# A nanobody against a nuclear transport factor 2 family protein

The target belongs to the nuclear transport factor 2 family, whose fold sets helices against a curved sheet. The site is largely hydrophobic, formed mainly by helices and neighbouring loops.

Target sequence: MTDEEIRARNLATLHRALAAVGDVQAQMAHYTDDAVFEFPYAAPPGRVEGKQVITEYLTGALAIFEMKLTVTEVHATTDPDKFVAEFTSEGRVTTTGKPYSNTYISVVRFRDGLICSQKEFYNPNAAVEALTPDE

Starting nanobody: EVQLLESGGGEVQPGGSLRLSCAASGFTSDGYASSWYRQAPGKQREWVSVIYSGSITFYAESVKGRFTISRDNAKNTLYLQMSSLRAEDTAVYYCAKSLGFFVVVPQYWGQGTLVTVKP

This is the structural model for those sequences.
């Protein structure tokens, strides 16, 4: 495959994965079995390895954060297997009932048309605010 | 209100075992990450382990295979089973809770319990 064909395939996978957020099985179908998620602004460990472990982690997280993602911009790189995505979230936190939104940059790497690495940056203050009950 | 109280610290020989407990009050059991941190004399506090709702656990590399985090949701109690203890494990151990996932710093901390592994 040409680099342009690889980019097109990977871009389609990226959009499908982000659009599936909220359905962890559907989302994780776009990832390799050995995929790694990193969350540099999360509390430790900040890194989750393996599709099964990521699936359990996201299942717990997305039961609390009910949200949809909107891709705002995708940046291709000189490596056809590497993209930077900008996106936003809108939704609510189920434990407080408060609205929640965030902005993100993810560095995403692909292997054989599936996501094998995702490093995701967001505003942790927005998460803390939405998780904190009003009184 | 919200309280975390550690217990079970003490002195132990190298290779020995201890179980730490952390009693929690004022929390619901859902949506929280529960963790252990430790601070050795003269060093910065470091993360040891975390358990998320459900049963997913993670460990710092320095304790992997020797420490086990667990919790009893009915008792609102977090545990750290420590085995094969080494001198470098000497520290004040703190339990901590976050209000949910994706949070940088735990919002709630206990007062700590001292673990001393004799040389």
């Amino acid at each position: 495959m040409t680099d342009e064909e690889i980019r097109a395939r990977n871009l389609a996978t990226l959009h499908r994965a982000l659009a599936a957020v909220g359905d962890v099985q559907a989302q994780m179908a776009h990832y390799t079995d050995d995929a790694v998620f990193e969350f540099p602004y999360a509390a430790p460990p900040g890194r989750v390895e393996g599709k099964q472990v990521i699936t359990e982690y996201l299942t717990g997280a997305l039961a609390i954060f009910e949200m949809k993602l909107t891709v705002t911009e995708v940046h291709a790189t000189t490596d056809p297997d590497k993209f930077v995505a900008e996106f936003t979230s809108e939704g609510r936190v189920t434990t407080t009932g408060k609205p929640y939104s965030n902005t993100y940059i993810s560095v995403v790497r692909f292997r054989d048309g599936l996501i094998c690495s995702q490093k995701e940056f967001y505003n942790p203050n927005a998460a803390v605010e939405a998780l904190t009950p009003d009184e | 209100e919200v309280q975390l109280l550690e217990s079970g610290g003490g002195e132990v020989q190298p290779g020995g075992s201890l179980r730490l407990s952390c009693a929690a009050s004022g929390f619901t059991s859902d949506g929280y990450a529960s963790s252990w941190y430790r601070q050795a004399p003269g060093k910065q506090r470091e993360w040891v382990s975390v358990i998320y709702s459900g049963s997913i656990t993670f460990y710092a590399e320095s304790v992997k295979g020797r420490f086990t985090i667990s919790r009893d949701n009915a008792k609102n109690t977090l545990y750290l089973q420590m085995s094969s203890l080494r001198a470098e494990d000497t520290a004040v151990y703190y339990c901590a809770k976050s209000l949910g996932f994706f949070v940088v710093v735990p919002q709630y901390w206990g007062q700590g319990t001292l673990v001393t592994v004799k040389p």

Nothing here is measured: the structures are computed, and every binding outcome is inferred from them. Numbering runs sequentially along each chain, not by an antibody scheme, and residues belong to the nanobody unless marked as the target's.

## CDR2 and the centre of CDR3

The first design combines Ile56→Leu in CDR2 with Val105→Glu in CDR3. Ile56 lies against target Glu56 and Tyr57, while Val105 has no stable contact. The variant's predicted affinity increases, making it the current lead. Leu56 keeps target Tyr57 and Glu105 stays free, so the contacts do not explain the gain or assign it to either substitution.

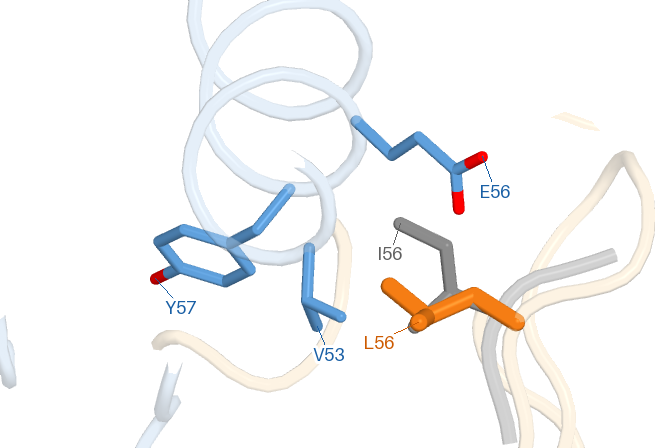
Ile56→Leu beside target Val53, Glu56 and Tyr57, with the old side chain gray, the new one orange and target residues blue. Dashes in these pictures mark polar contacts in a single prediction; a bond that most other predictions lack is treated as absent in the text.

Next come Gly100→Leu and Phe102→Trp. Gly100 grazes target Leu131, and Phe102 rests on target Phe39. The pair is predicted to make the nanobody bind far worse. Leu100 meets target Phe65 and Leu131, and Trp102 meets target Phe39, Tyr57 and Ala61. Despite the added contacts, two enlarged neighbours may crowd the loop.

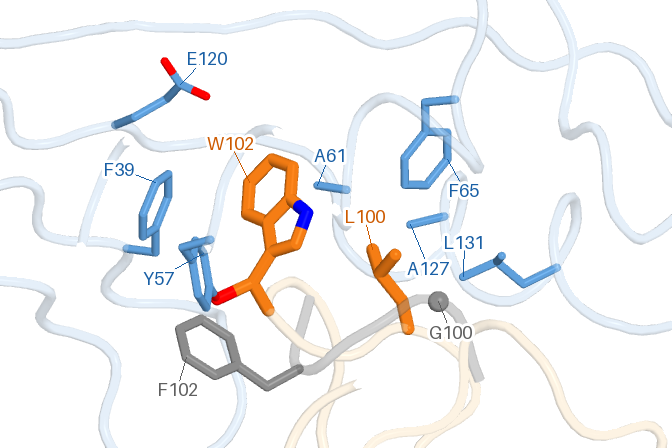
Gly100→Leu and Phe102→Trp among target Phe39, Tyr57, Ala61, Phe65 and Leu131.

Leu56→Ser changes only the residue leaning on target Tyr57. It appears highly detrimental to modelled binding. No reliable pose emerges, suggesting that a small polar side chain cannot replace a hydrophobic one against this ring.

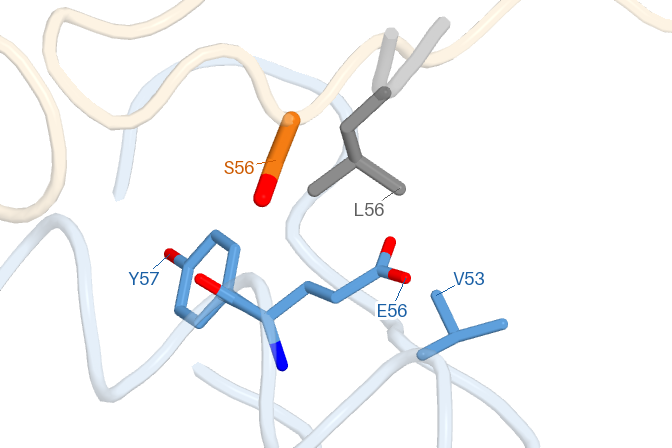
Leu56→Ser near target Val53, Glu56 and Tyr57.

Leu99→Ile is paired with Phe102→Val. Leu99 covers target Leu131 and Thr132, and Phe102 contacts target Phe39. Computed affinity decreases. Ile99 keeps only target Leu131. Val102 lies against target Tyr57 and forms a backbone hydrogen bond to target Tyr122, while Val103 gains target Ala127. Either the altered branching at 99 or the missing ring could loosen the fit.

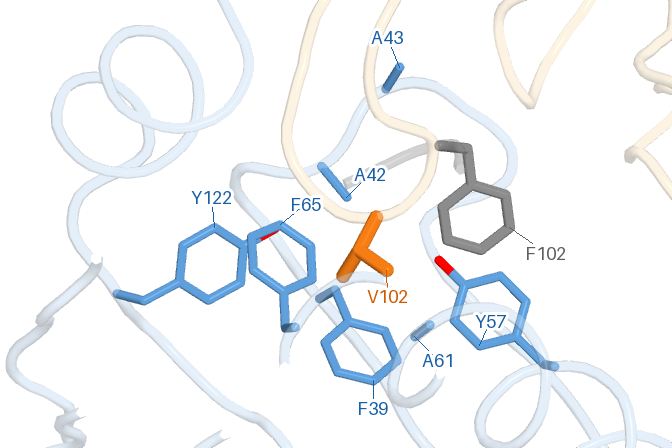
Phe102→Val among target Phe39, Tyr57 and Tyr122.

Phe102→Val returns with Gln107→Tyr, replacing the ring on target Phe39 and a glutamine that brushes target Val128. This design is expected to bind about as well as the lead, which stays. Val102 touches target Tyr57 and hydrogen-bonds to target Ala43, backbone to backbone, while Tyr107 has no lasting contact. Valine can thus be tolerated, which casts suspicion on Ile99 in the previous design without isolating it.

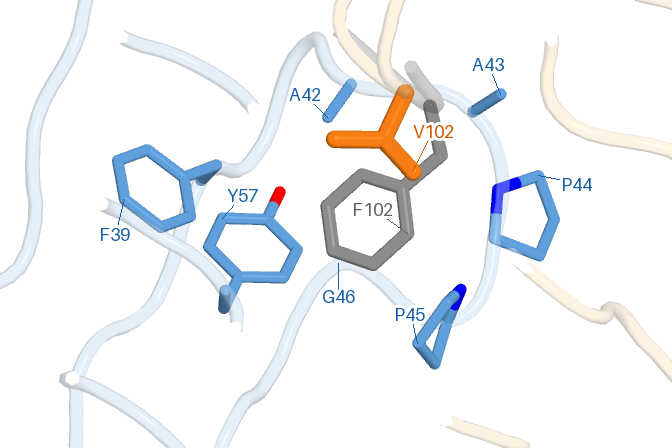
Phe102→Val beside target Phe39, Ala43 and Tyr57.

Leu56→Ile comes with Val103→Gly. Leu56 sits on target Tyr57, and Val103 skims target Tyr41 to Ala43, Tyr122 and Ala127. The combination appears very damaging to predicted binding. Ile56 contacts target Glu56 instead, Gly103 bonds to the backbone of target Ala43, and Phe101 trades target Gly60 for Phe65. Glycine may leave the loop too flexible, though position 56 may also contribute.

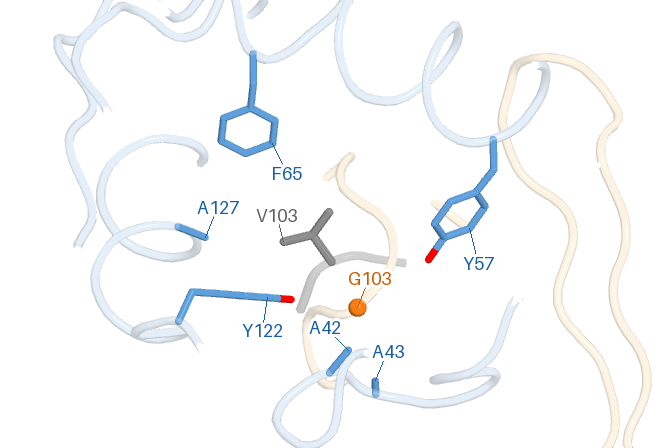
Val103→Gly near target Ala42, Ala43, Tyr122 and Ala127.

## The rim of the interface

Glu105→Trp replaces a residue without a steady partner. Predicted affinity increases, and this becomes the current lead. Trp105 only brushes target Ala43, too little contact to explain the improvement.

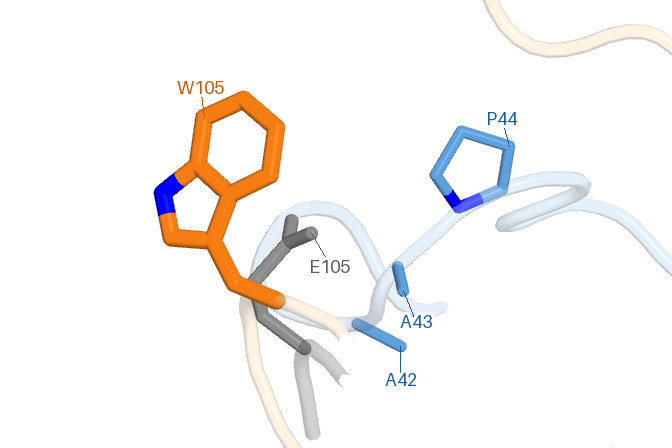
Glu105→Trp beside target Ala42, Ala43 and Pro44.

Tyr32→Gly in CDR1 accompanies the reversal Trp105→Glu. Tyr32 makes no persistent contact, and Trp105 grazes target Ala43. The pair is predicted to make the nanobody bind better, and both are carried into the new lead. Gly32 also lacks a partner, Glu105 grazes target Ala43, and Phe102 loses contact with target Tyr57. This design differs from the earlier Glu105 lead only at position 32, so the gain over that lead traces to glycine. Its effect is presumably indirect, perhaps giving the loops room to settle.

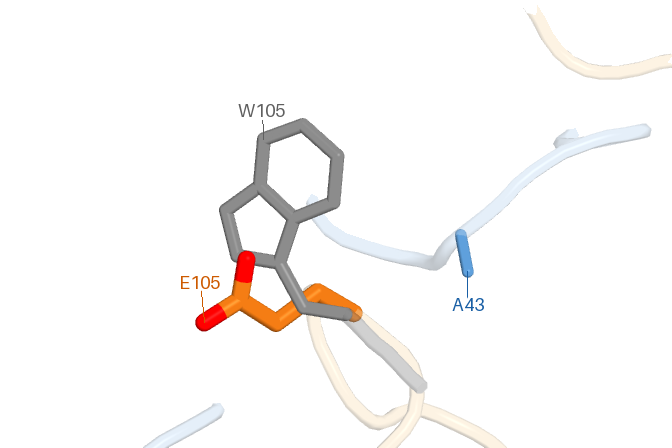
Trp105→Glu next to target Ala43.

## CDR2 and its neighbours

Tyr52→Trp and Val103→Tyr enlarge two side chains. Tyr52 rests on target Tyr57, while Val103 touches target Val128 and bonds to the backbone of target Ala43. Together they appear strongly detrimental to computed binding. Trp52 spans target Glu56 and Tyr57. Tyr103 reaches target Phe39, Phe65 and Tyr122, with hydrogen bonds to target Glu120 and Tyr122. The pose shifts, taking Leu56, Phe58 and Phe102 off target Tyr57, Val53 and Phe39, respectively. Tyr103 seems to take Phe102's place, and the new contacts probably fail to repay those lost.

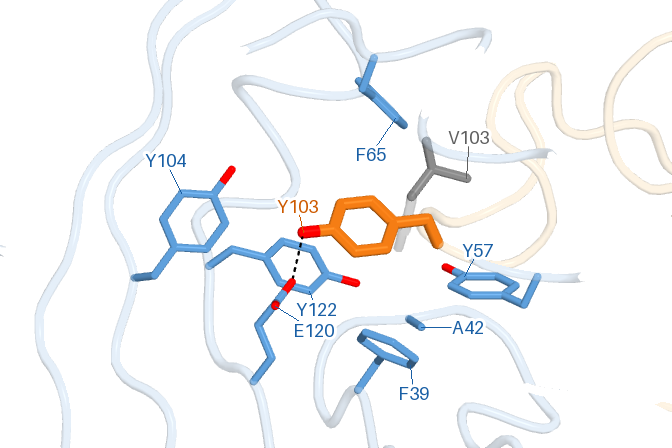
Val103→Tyr among target Phe39, Phe65, Glu120 and Tyr122, with the old binder overlaid on the new pose.

Val50→Met lengthens a residue in light contact with target Pro44 and Pro45. Modelled affinity falls sharply. Met50 presses on target Pro45 and Phe102 gains target Tyr57, but Phe58 loses target Val53 and Phe101 loses target Gly60 and Ile64. The longer chain may act as a wedge, disturbing packing some distance away.

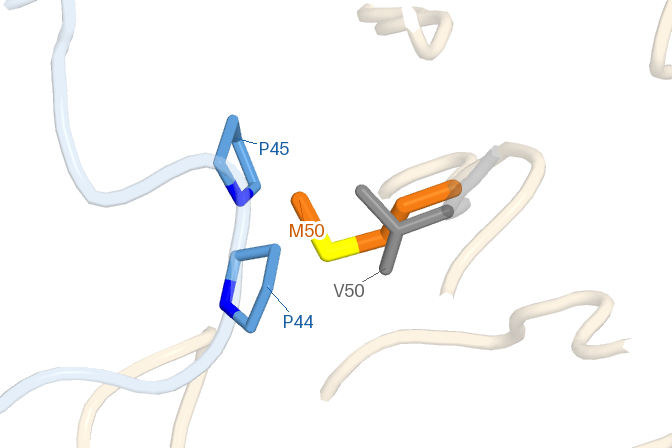
Val50→Met against target Pro44 and Pro45.

## CDR3 in the hydrophobic pocket

Phe102→Tyr adds a hydroxyl to a ring that, in the current lead, nestles among target Phe39, Ala61, Phe65 and Tyr122, with a backbone hydrogen bond to the last. The nanobody is predicted to bind about the same, and the lead is unchanged. Tyrosine preserves all these interactions, so the pocket apparently accommodates the hydroxyl without rewarding it.

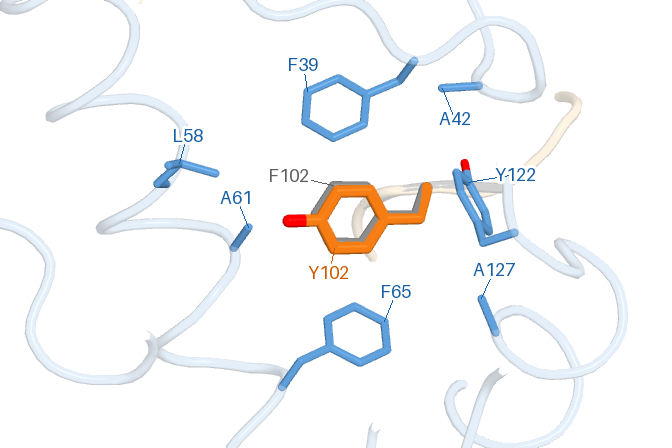
Phe102→Tyr among target Phe39, Ala61, Phe65 and Tyr122.

Gly31→Met and Phe102→Met replace a glycine skimming target Ile64 and that same pocket ring. They appear detrimental to predicted binding. Met31 reaches target Ala63, Ile64 and Thr95. Met102 keeps the backbone bond and touches target Phe39 and Tyr57, but gives up the other pocket contacts. A flexible chain may fill this space less well than a ring, although the two substitutions cannot be separated.

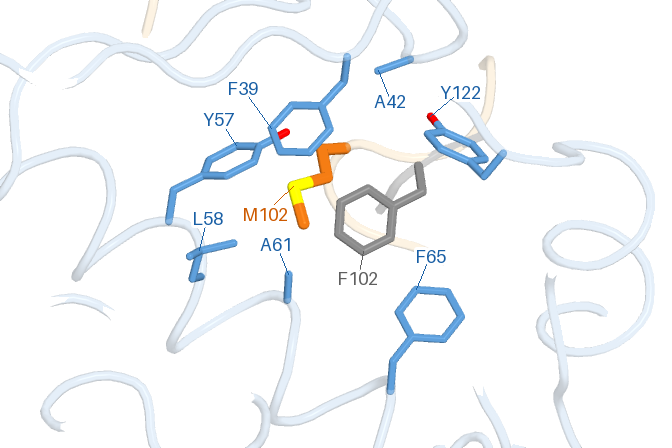
Phe102→Met among target Phe39, Tyr57, Phe65 and Tyr122.

Gly100→Val adds a branched side chain where the loop passes lightly over target Ile64 and Leu131. Computed affinity drops steeply. Val100 contacts target Ala61, Ile64, Phe65 and Leu131, and the pose moves. Tyr52 and Phe102 find new hydrogen bonds, but Leu56 leaves target Glu56 and Tyr57, and Leu99 leaves target Leu131. Glycine probably permits a close approach or backbone turn that larger residues hinder, which also fits the Leu100 design.

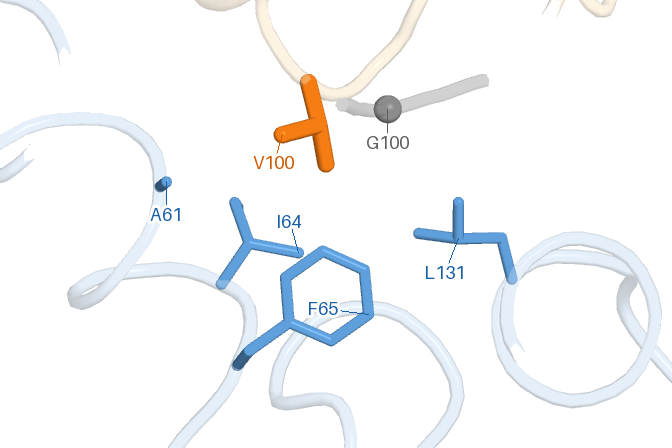
Gly100→Val facing target Ala61, Ile64, Phe65 and Leu131.

Phe102→Pro and Val104→Ser replace the pocket ring and a valine resting on target Pro124. They are expected to make the nanobody bind worse. Pro102 takes over the backbone bond with target Ala43, and Val103 moves from target Val128 to Phe65 and Tyr122. Ser104 makes only glancing contacts, and Leu99 loses target Leu131. The loop seems to slip, leaving a small valine to do the ring's job.

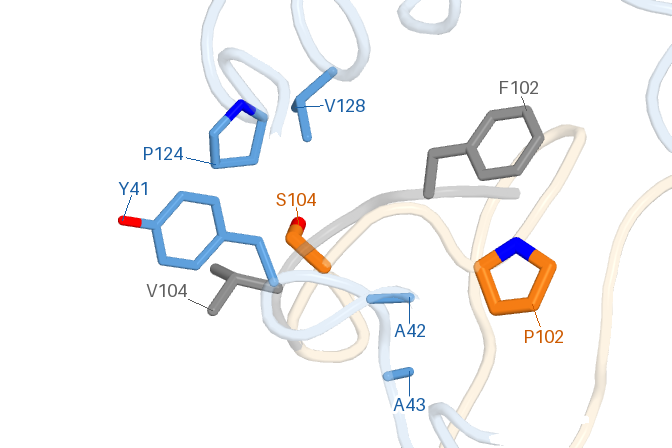
Phe102→Pro and Val104→Ser near target Ala43, Pro124 and Val128, with the old binder overlaid on the new pose.

Phe101→Tyr comes with Glu105→Asp. Phe101 lies along target Tyr57, Gly60, Ala61 and Ile64, and Glu105 brushes target Ala43. The pair appears inconsequential for modelled binding, and the lead stays. Both residues keep their contacts, probably because ring shape and negative charge are preserved.

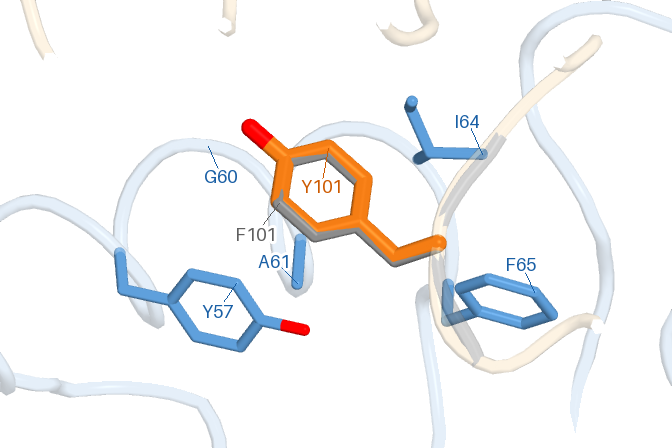
Phe101→Tyr along target Tyr57, Gly60, Ala61 and Ile64.

Phe102→Pro now joins Val103→Gly, replacing the pocket ring and the valine that contacts target Ala43 and Val128. Predicted affinity decreases greatly. Pro102 touches target Tyr57 and Ala61, and Gly103 keeps only the backbone bond. Phe101 exchanges target Gly60 and Ile64 for Phe65, while Val104 replaces Leu99 on target Leu131. Shrinking adjacent hydrophobic side chains likely leaves the site underfilled and reshapes the loop.

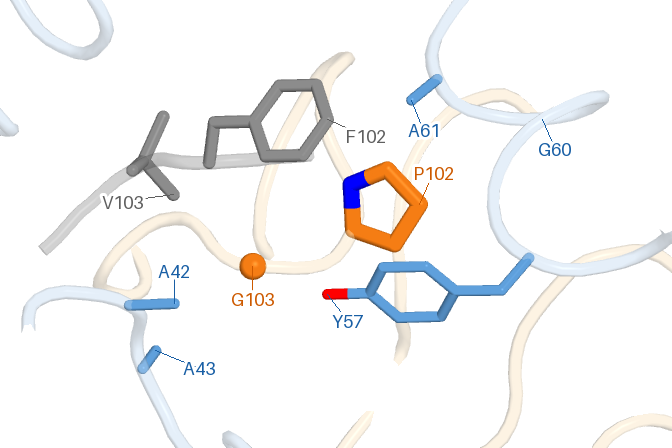
Phe102→Pro and Val103→Gly near target Ala43, Tyr57 and Ala61, with the old binder overlaid on the new pose.

Val104→Ser and Glu105→Asp alter the residues resting on target Pro124 and grazing target Ala43. The nanobody is predicted to bind far worse. Neither new residue holds a contact, the pose shifts, and Val103 loses its bond to target Ala43. Since Asp105 is tolerated alongside Tyr101, losing the hydrophobic valine is the likelier cause, though it is never tested alone.

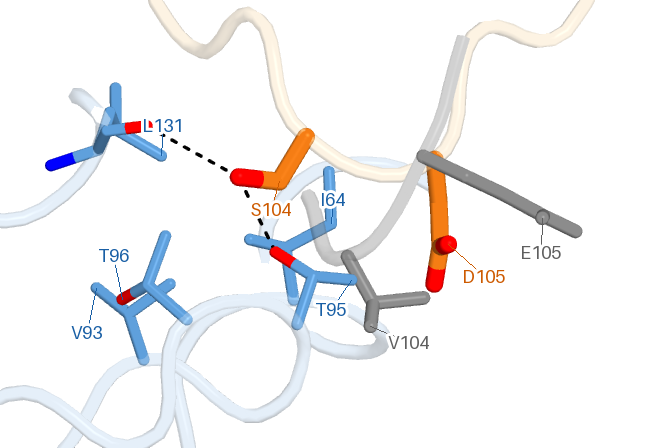
Val104→Ser and Glu105→Asp with target Ile64, Thr95 and Leu131, the old binder overlaid on the new pose.

## The whole interface

The best design carries Tyr32→Gly, Ile56→Leu and Val105→Glu. It is predicted to bind far better than the start, with a confidently modelled interface.

Final nanobody: EVQLLESGGGEVQPGGSLRLSCAASGFTSDGGASSWYRQAPGKQREWVSVIYSGSLTFYAESVKGRFTISRDNAKNTLYLQMSSLRAEDTAVYYCAKSLGFFVVEPQYWGQGTLVTVKP

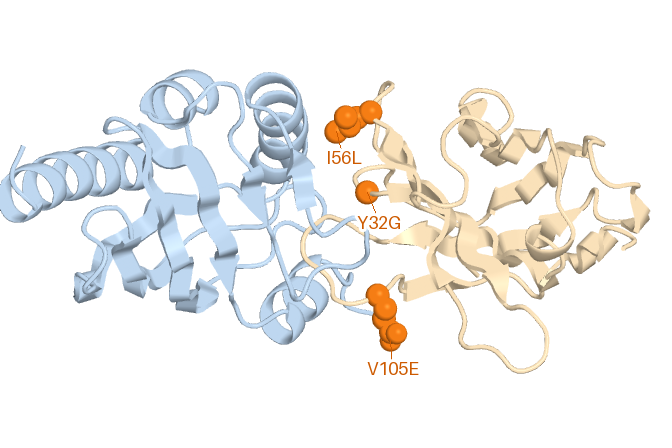
The final complex, with the target pale blue, the nanobody pale orange and side chains that differ from the start as orange spheres.

The predictions favor a closely fitted hydrophobic surface. Framework Trp47 covers target Pro44 and Pro45, while Tyr52, Leu56 and Phe58 gather around target Tyr57, with a nonpolar side chain preferred at 56. In CDR3, they favor leucine at 99 against target Leu131, and phenylalanine or tyrosine both at 101 along the helix and at 102 in the pocket. Compact valines suit 103 and 104, and backbone hydrogen bonds tie the loop to target Ala43 and Tyr122. Away from the main contacts, glycine is preferred to tyrosine at 32, and 105 accepts varied chemistry.

The predictions disfavor added bulk at 50 or 100 and serine at 56. With less certainty, because the substitutions come in pairs, they also disfavor proline at 102, glycine or tyrosine at 103, and serine at 104. Extra contacts are not rewarded when they displace the packing already in place.